The target is segregation and condensation protein B from Veillonellaceae.

Target sequence: MRGLSRLAALLEAFLFVKGDPVTMEELVSTLKENPDEIEKALALLKERYGKDDSGITLHETGAGWSLATKKEYDAWLTETLGKQTPLSGAALETLAVIAMKEPVTRAEIEKIRGVSAGRILAALLEKELVEERGRLEVPGRPILYGTTKQFLKCTGLSSVSELKMKWAHAPDEGELF

Starting binder: MTLEEARRRVEEYYERGERLAAEARSLEEQFRIIFRSLRKYGYVAYEYLKENGEFPEGDRFGRRMKKAYLLWEMAR

Modelled complex:
Amino acid sequence: MRGLSRLAALLEAFLFVKGDPVTMEELVSTLKENPDEIEKALALLKERYGKDDSGITLHETGAGWSLATKKEYDAWLTETLGKQTPLSGAALETLAVIAMKEPVTRAEIEKIRGVSAGRILAALLEKELVEERGRLEVPGRPILYGTTKQFLKCTGLSSVSELKMKWAHAPDEGELF
Amino acid sequence: MTLEEARRRVEEYYERGERLAAEARSLEEQFRIIFRSLRKYGYVAYEYLKENGEFPEGDRFGRRMKKAYLLWEMAR
Repeated sequence: MRGLSRLAALLEAFLFVKGDPVTMEELVSTLKENPDEIEKALALLKERYGKDDSGITLHETGAGWSLATKKEYDAWLTETLGKQTPLSGAALETLAVIAMKEPVTRAEIEKIRGVSAGRILAALLEKELVEERGRLEVPGRPILYGTTKQFLKCTGLSSVSELKMKWAHAPDEGELF
Repeated sequence: MTLEEARRRVEEYYERGERLAAEARSLEEQFRIIFRSLRKYGYVAYEYLKENGEFPEGDRFGRRMKKAYLLWEMAR
């Protein structure tokens, strides 16, 4: 086994090159270390990045671990490098429906939203925010849709369950958006 | 609550949510804004139905409230 500091350095390098979230299973396979040692190395990186002299942080989601820029720099980075292409309100509403009802058919989405979902589903699939999760076993065998690891990464959720738990509470009457 | 109050609150939440989401700089912020907007909007529809027993028939706002209620009910 490597020393903890050396393991953390390898982990940092791997996460940096990878870019996309990495699961514990992949980390074990790649680094050839047991999960307990990898967790210690992750904790060391998280502590290191927690200081205000780092522009990056360790980001943990349902898709795994990744390196990300700190949220306090989002405005500056967007201004300097250009903003991301935003989704329309209709696309965001559809994405929320899928996240809450997954696995869900197009027909169910359309029933809830009251409008056709074809173009919006195509766009969400292209952006890899949703995926096909098989087919419902009824006549017609319609496609089932669900959210992806990319969705969790982009929304900062640890899991889709986190969204449902937050939705169960009565909203604050204030104007907090 | 009265129909006019429900209309004012739902329209306020919907329009404000759309405006803020369009100005957001990340998908995380966009999604959070729309999700909170849907919660407020759906909760107003839920309160209206609970107090009045039905949504207004035959107009666009009544159909909008029914949709909002379905979204809220689906989530709970």

Every structure and outcome here comes from computational prediction, not from experiment.

Is the binder mutant S37M/K67Y likely to gain or lose affinity against the reference, the best design so far?

Prediction: Likely neither, so the starting design stays. In helix 3, Y67 trades lysine's salt bridge with target E93 for packing on E93, V97 and I112, while M37 in helix 2 reaches target F177. Binder L71 and M74 each lose a contact, which may offset the gains.

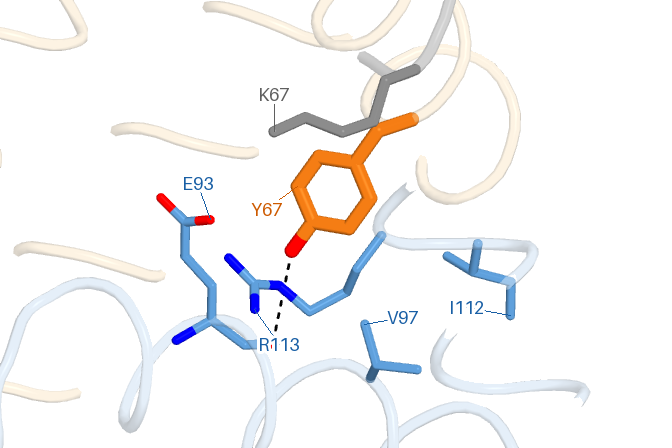
K67Y near target E93, V97, I112 and R113, with the old side chain gray, the new one orange and target residues blue. Throughout, dashed lines are the polar contacts of just the one model drawn; only those that persist from model to model count as bonds in the text.

Does Y13F/R39M improve or worsen predicted binding?

Prediction: It improves it and becomes the reference. In helix 2, M39 gives up arginine's hydrogen bonds to the backbone of target K166 and H169 and rests on A168, while binder F31 and R32 gain contact with target W167. Position 13, in helix 1, only grazes the target with either ring. R39M seems the likelier cause, but is not tested alone.

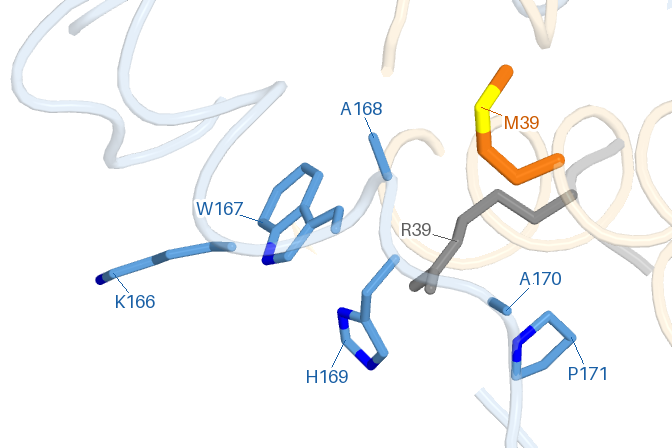
R39M beside target residues K166 to P171.

Which is expected to bind more strongly, Q30V or the reference?

Prediction: The reference, by far. Q30 in helix 2 lies against target P86 and L92, whereas valine keeps only L92, and binder F31 also loses its L92 contact. The short, branched side chain probably cannot span this edge of the site.

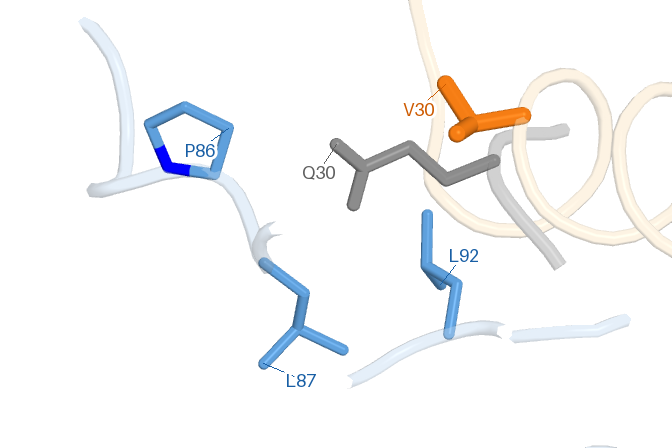
Q30V with target P86, L87 and L92.

Would F31R improve, impair or maintain binding in the model?

Prediction: It likely impairs it severely. F31 in helix 2 fills a largely hydrophobic pocket of target L92, L95, A96, F151, T155, L163 and W167. The mutant cannot be placed reliably, plausibly because burying a charge there is costly.

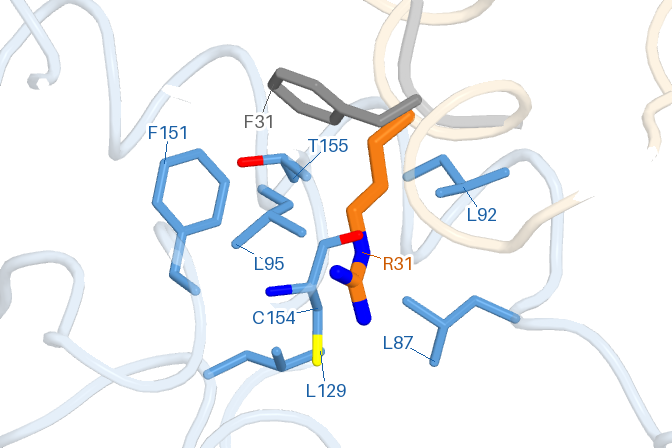
F31R overlaid on the reference pose, with target L92, L95, F151 and T155.

Is K67L expected to outperform the reference?

Prediction: Yes, and it becomes the reference. K67 has already lost its salt bridge and only brushes target K111, I112 and G114. Leucine packs against target E93, while binder R63, L70 and L71 gain contacts with target G114, I112 and A96, respectively. A compact nonpolar residue may seat helix 3 better.

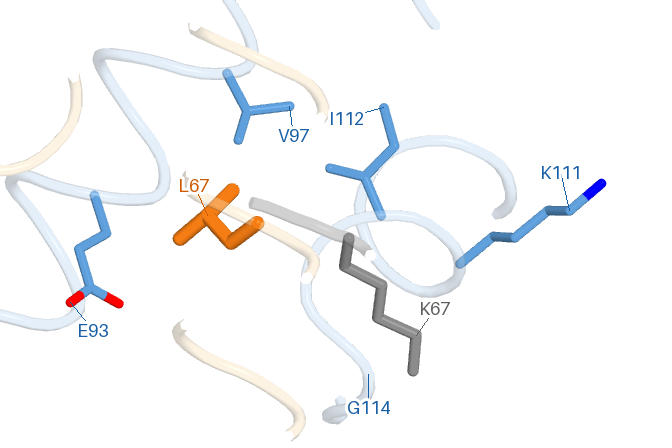
K67L among target E93, V97, K111, I112 and G114.

Is S37W/R63L/R64V likely to gain or lose affinity?

Prediction: Likely to lose a great deal, and its placement is uncertain. In the reference, S37 touches target F177, R63 in helix 3 lies on target G114 and V115, and R64 has no lasting contact. Tryptophan's bulk or the loss of R63 could matter, but the mutations cannot be separated.

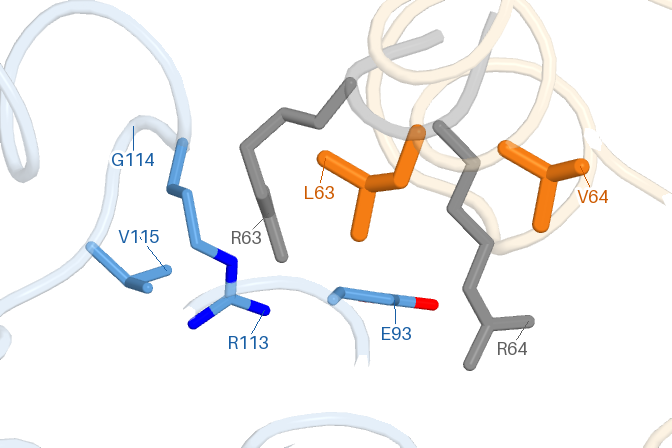
R63L and R64V near target E93, R113, G114 and V115.

Does F31W/A75T improve or worsen predicted binding?

Prediction: It worsens it greatly. W31 stays in the pocket but loses target L92 and W167. In helix 3, T75 adds packing on target K164 and W167 and a hydrogen bond to the W167 backbone, while binder F35 and M39 lose target A168. The larger ring may fit poorly, though threonine could share the blame.

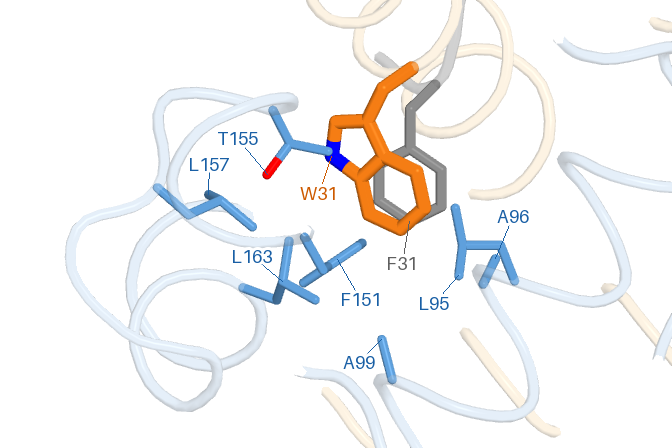
F31W among target L95, A96, F151, T155 and L163.

Which is expected to bind more strongly, K66E or the reference?

Prediction: The reference. Neither residue at this helix 3 position holds a target contact. Binder R64 gains a salt bridge with target E93, while R63 loses target G114 and L71 loses target A96. Any effect seems indirect, and the contacts do not clearly explain it.

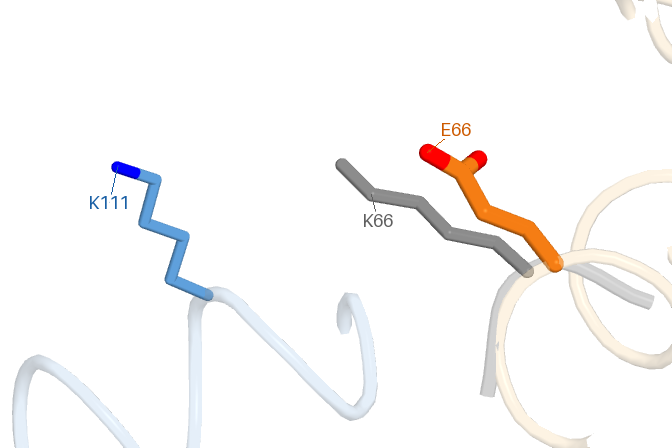
K66E with target K111.

Would Y14H/L27Q improve, impair or maintain binding in the model?

Prediction: It likely impairs it sharply. L27 in helix 2 nestles against target L87, L129 and C154. Glutamine retains only C154, and binder Q30 loses its hydrogen bond to the target L87 backbone. Position 14, in helix 1, merely skims target E93 either way, so a polar residue on the leucine patch is the likelier problem.

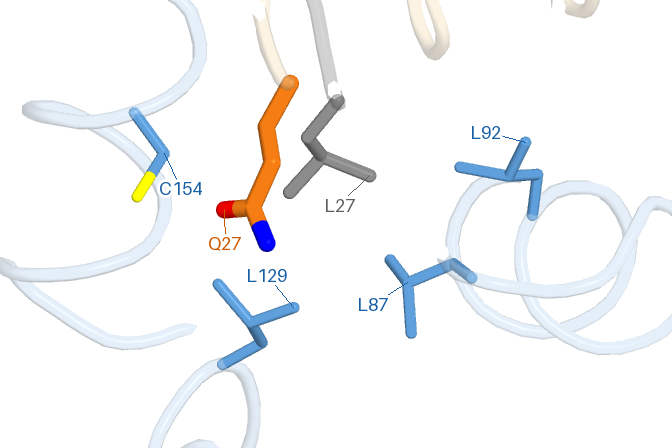
L27Q with target L87, L92, L129 and C154.

Is R25P expected to outperform the reference?

Prediction: No, they perform alike, and R25 stays. In the loop before helix 2, proline exchanges contact with target A75 for T78, suggesting that arginine's charge matters little here.

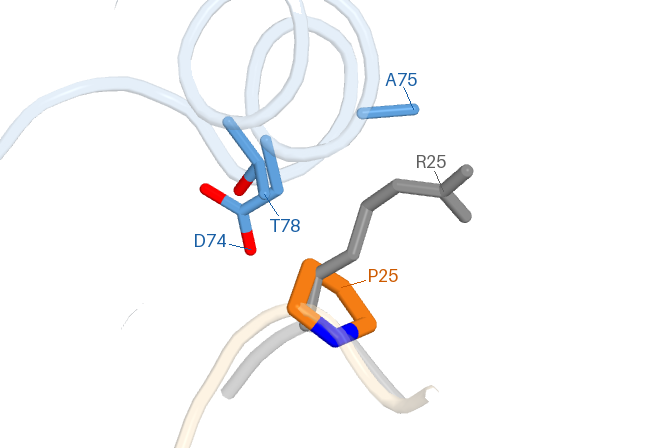
R25P beside target D74, A75 and T78.

Is F31L/R36E/K40Q likely to gain or lose affinity?

Prediction: Likely to lose heavily. The binder shifts, and L31 holds only target L92 and L95. Further along helix 2, E36 loses arginine's glancing contacts, and Q40, like lysine, hardly meets the target. An underfilled pocket is a plausible cause, as is the loss of positive charge near the target's acidic tail.

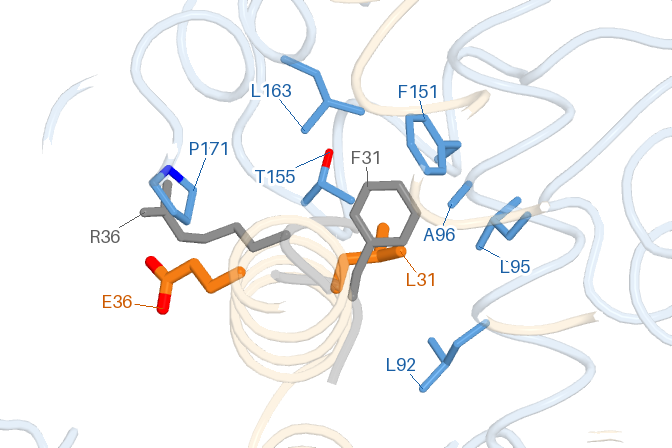
F31L and R36E with target L92, L95, F151, L163 and P171.

Does F13Y/K40R/L70I improve or worsen predicted binding?

Prediction: It improves it, and all three mutations carry forward. Where lysine only grazed target E175, R40 hydrogen-bonds to the backbone of target P171, D172 and E173. The restored Y13 just brushes target F177, and I70 in helix 3 keeps leucine's contact with target I112. Arginine's branched hydrogen-bonding tip offers the best explanation, though no mutant isolates it.

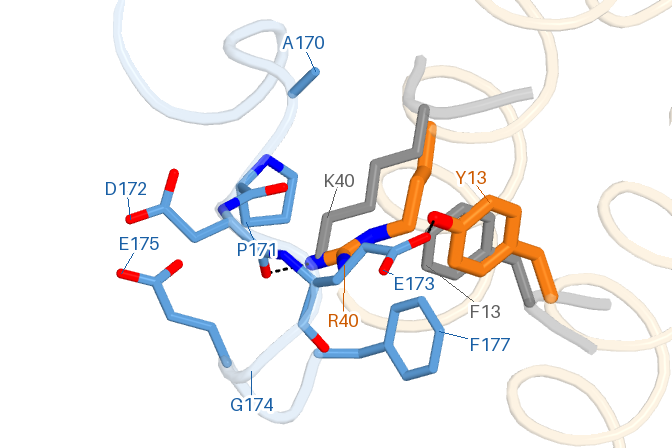
K40R and F13Y near target P171, D172, E173 and F177.

Which is expected to bind more strongly, S26Q/M39G or the reference?

Prediction: The reference, by a wide margin, and the mutant has no dependable pose. Glycine removes the side chain resting on target A168 and may loosen helix 2. Loop residue S26 scarcely meets target Q84, but its replacement could contribute.

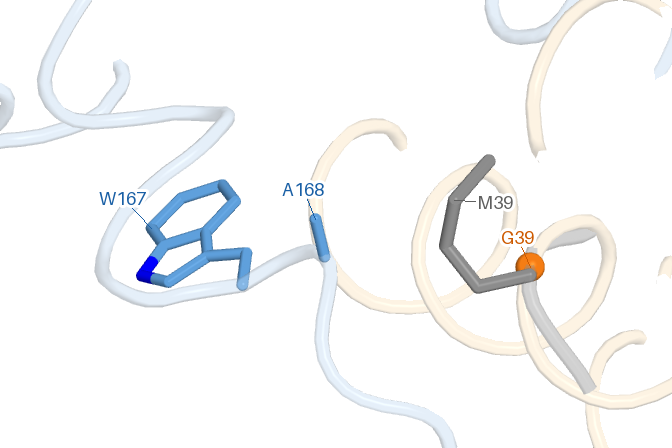
M39G overlaid on the reference pose, beside target W167 and A168.

Would L71R improve, impair or maintain binding in the model?

Prediction: It likely impairs it greatly. L71 in helix 3 covers target A96, V97 and M100, whereas arginine only skims V97 and I112. Binder R63, L67 and I70 lose contacts too, suggesting that a charge on this nonpolar surface unsettles the helix.

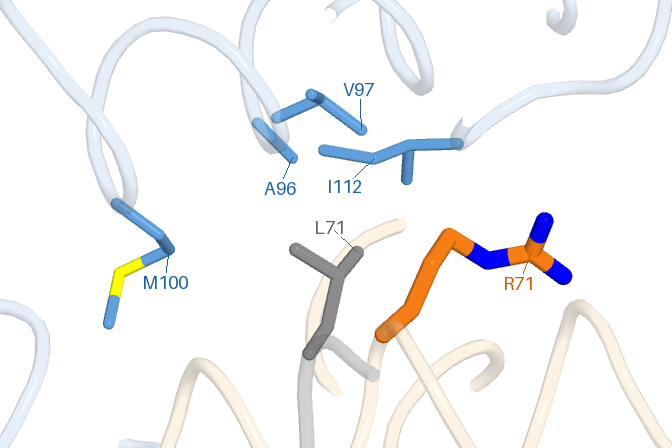
L71R with target A96, V97, M100 and I112.

Is F31I expected to outperform the reference?

Prediction: No, it underperforms. Of the target's pocket residues, isoleucine reaches only L95 and T155, and binder E28 loses its backbone hydrogen bond to target C154. Binder F35 picks up target L95 and F151, perhaps partly compensating. Hydrophobicity without phenylalanine's shape appears insufficient.

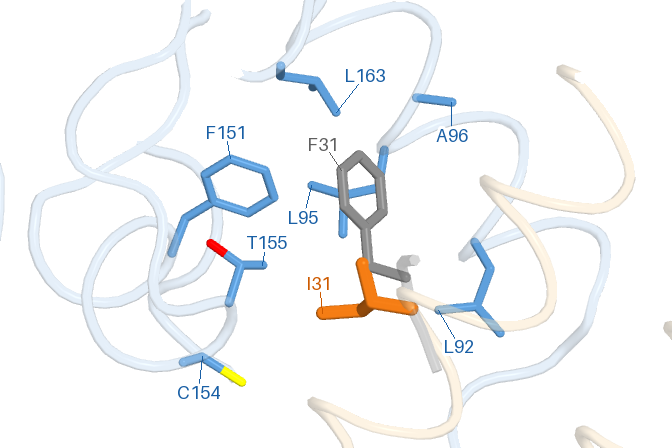
F31I among target L92, L95, F151, T155 and L163.

Is E23W/F35V/L71M likely to gain or lose affinity?

Prediction: Likely to lose substantially. In helix 2, V35 keeps target L163, W167 and A168 but loses phenylalanine's reach to A96 and M100. M71 preserves leucine's contacts, and position 23 in helix 1 stays off the target. The smaller residue at 35 is the main suspect, though it is not tested alone.

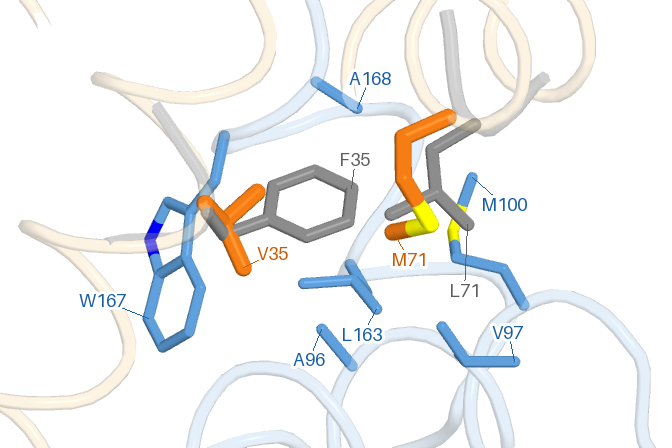
F35V and L71M with target A96, V97, M100, L163, W167 and A168.

The best design overall carries R39M, K40R, K67L and L70I. Its modelled interface is confident, and it is predicted to bind far better than the start.

Final binder: MTLEEARRRVEEYYERGERLAAEARSLEEQFRIIFRSLMRYGYVAYEYLKENGEFPEGDRFGRRMKLAYILWEMAR

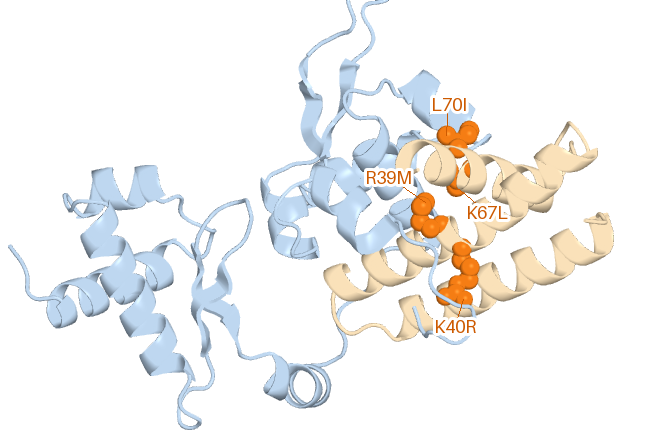
The final complex, with the target pale blue, the binder pale orange and side chains that differ from the start as orange spheres.

The predictions favor a hydrophobic core on binder helix 2, centered on phenylalanine at 31, which fares better than the charged or smaller residues tried alone in its pocket. Q30 is preferred over valine against target P86 and L92. Helix 3 does best with leucine at 67, against target E93, and at 71, over target A96, V97 and M100.

With less certainty, because these positions change only alongside others, the predictions favor leucine at 27, a large aromatic at 35, methionine at 39 against target A168, and arginine at 40 to hydrogen-bond with the target's tail. Loop position 25 tolerates proline. They argue against arginine at 31 or 71, glutamate at 66, and shrinking or polarizing the core of helix 2.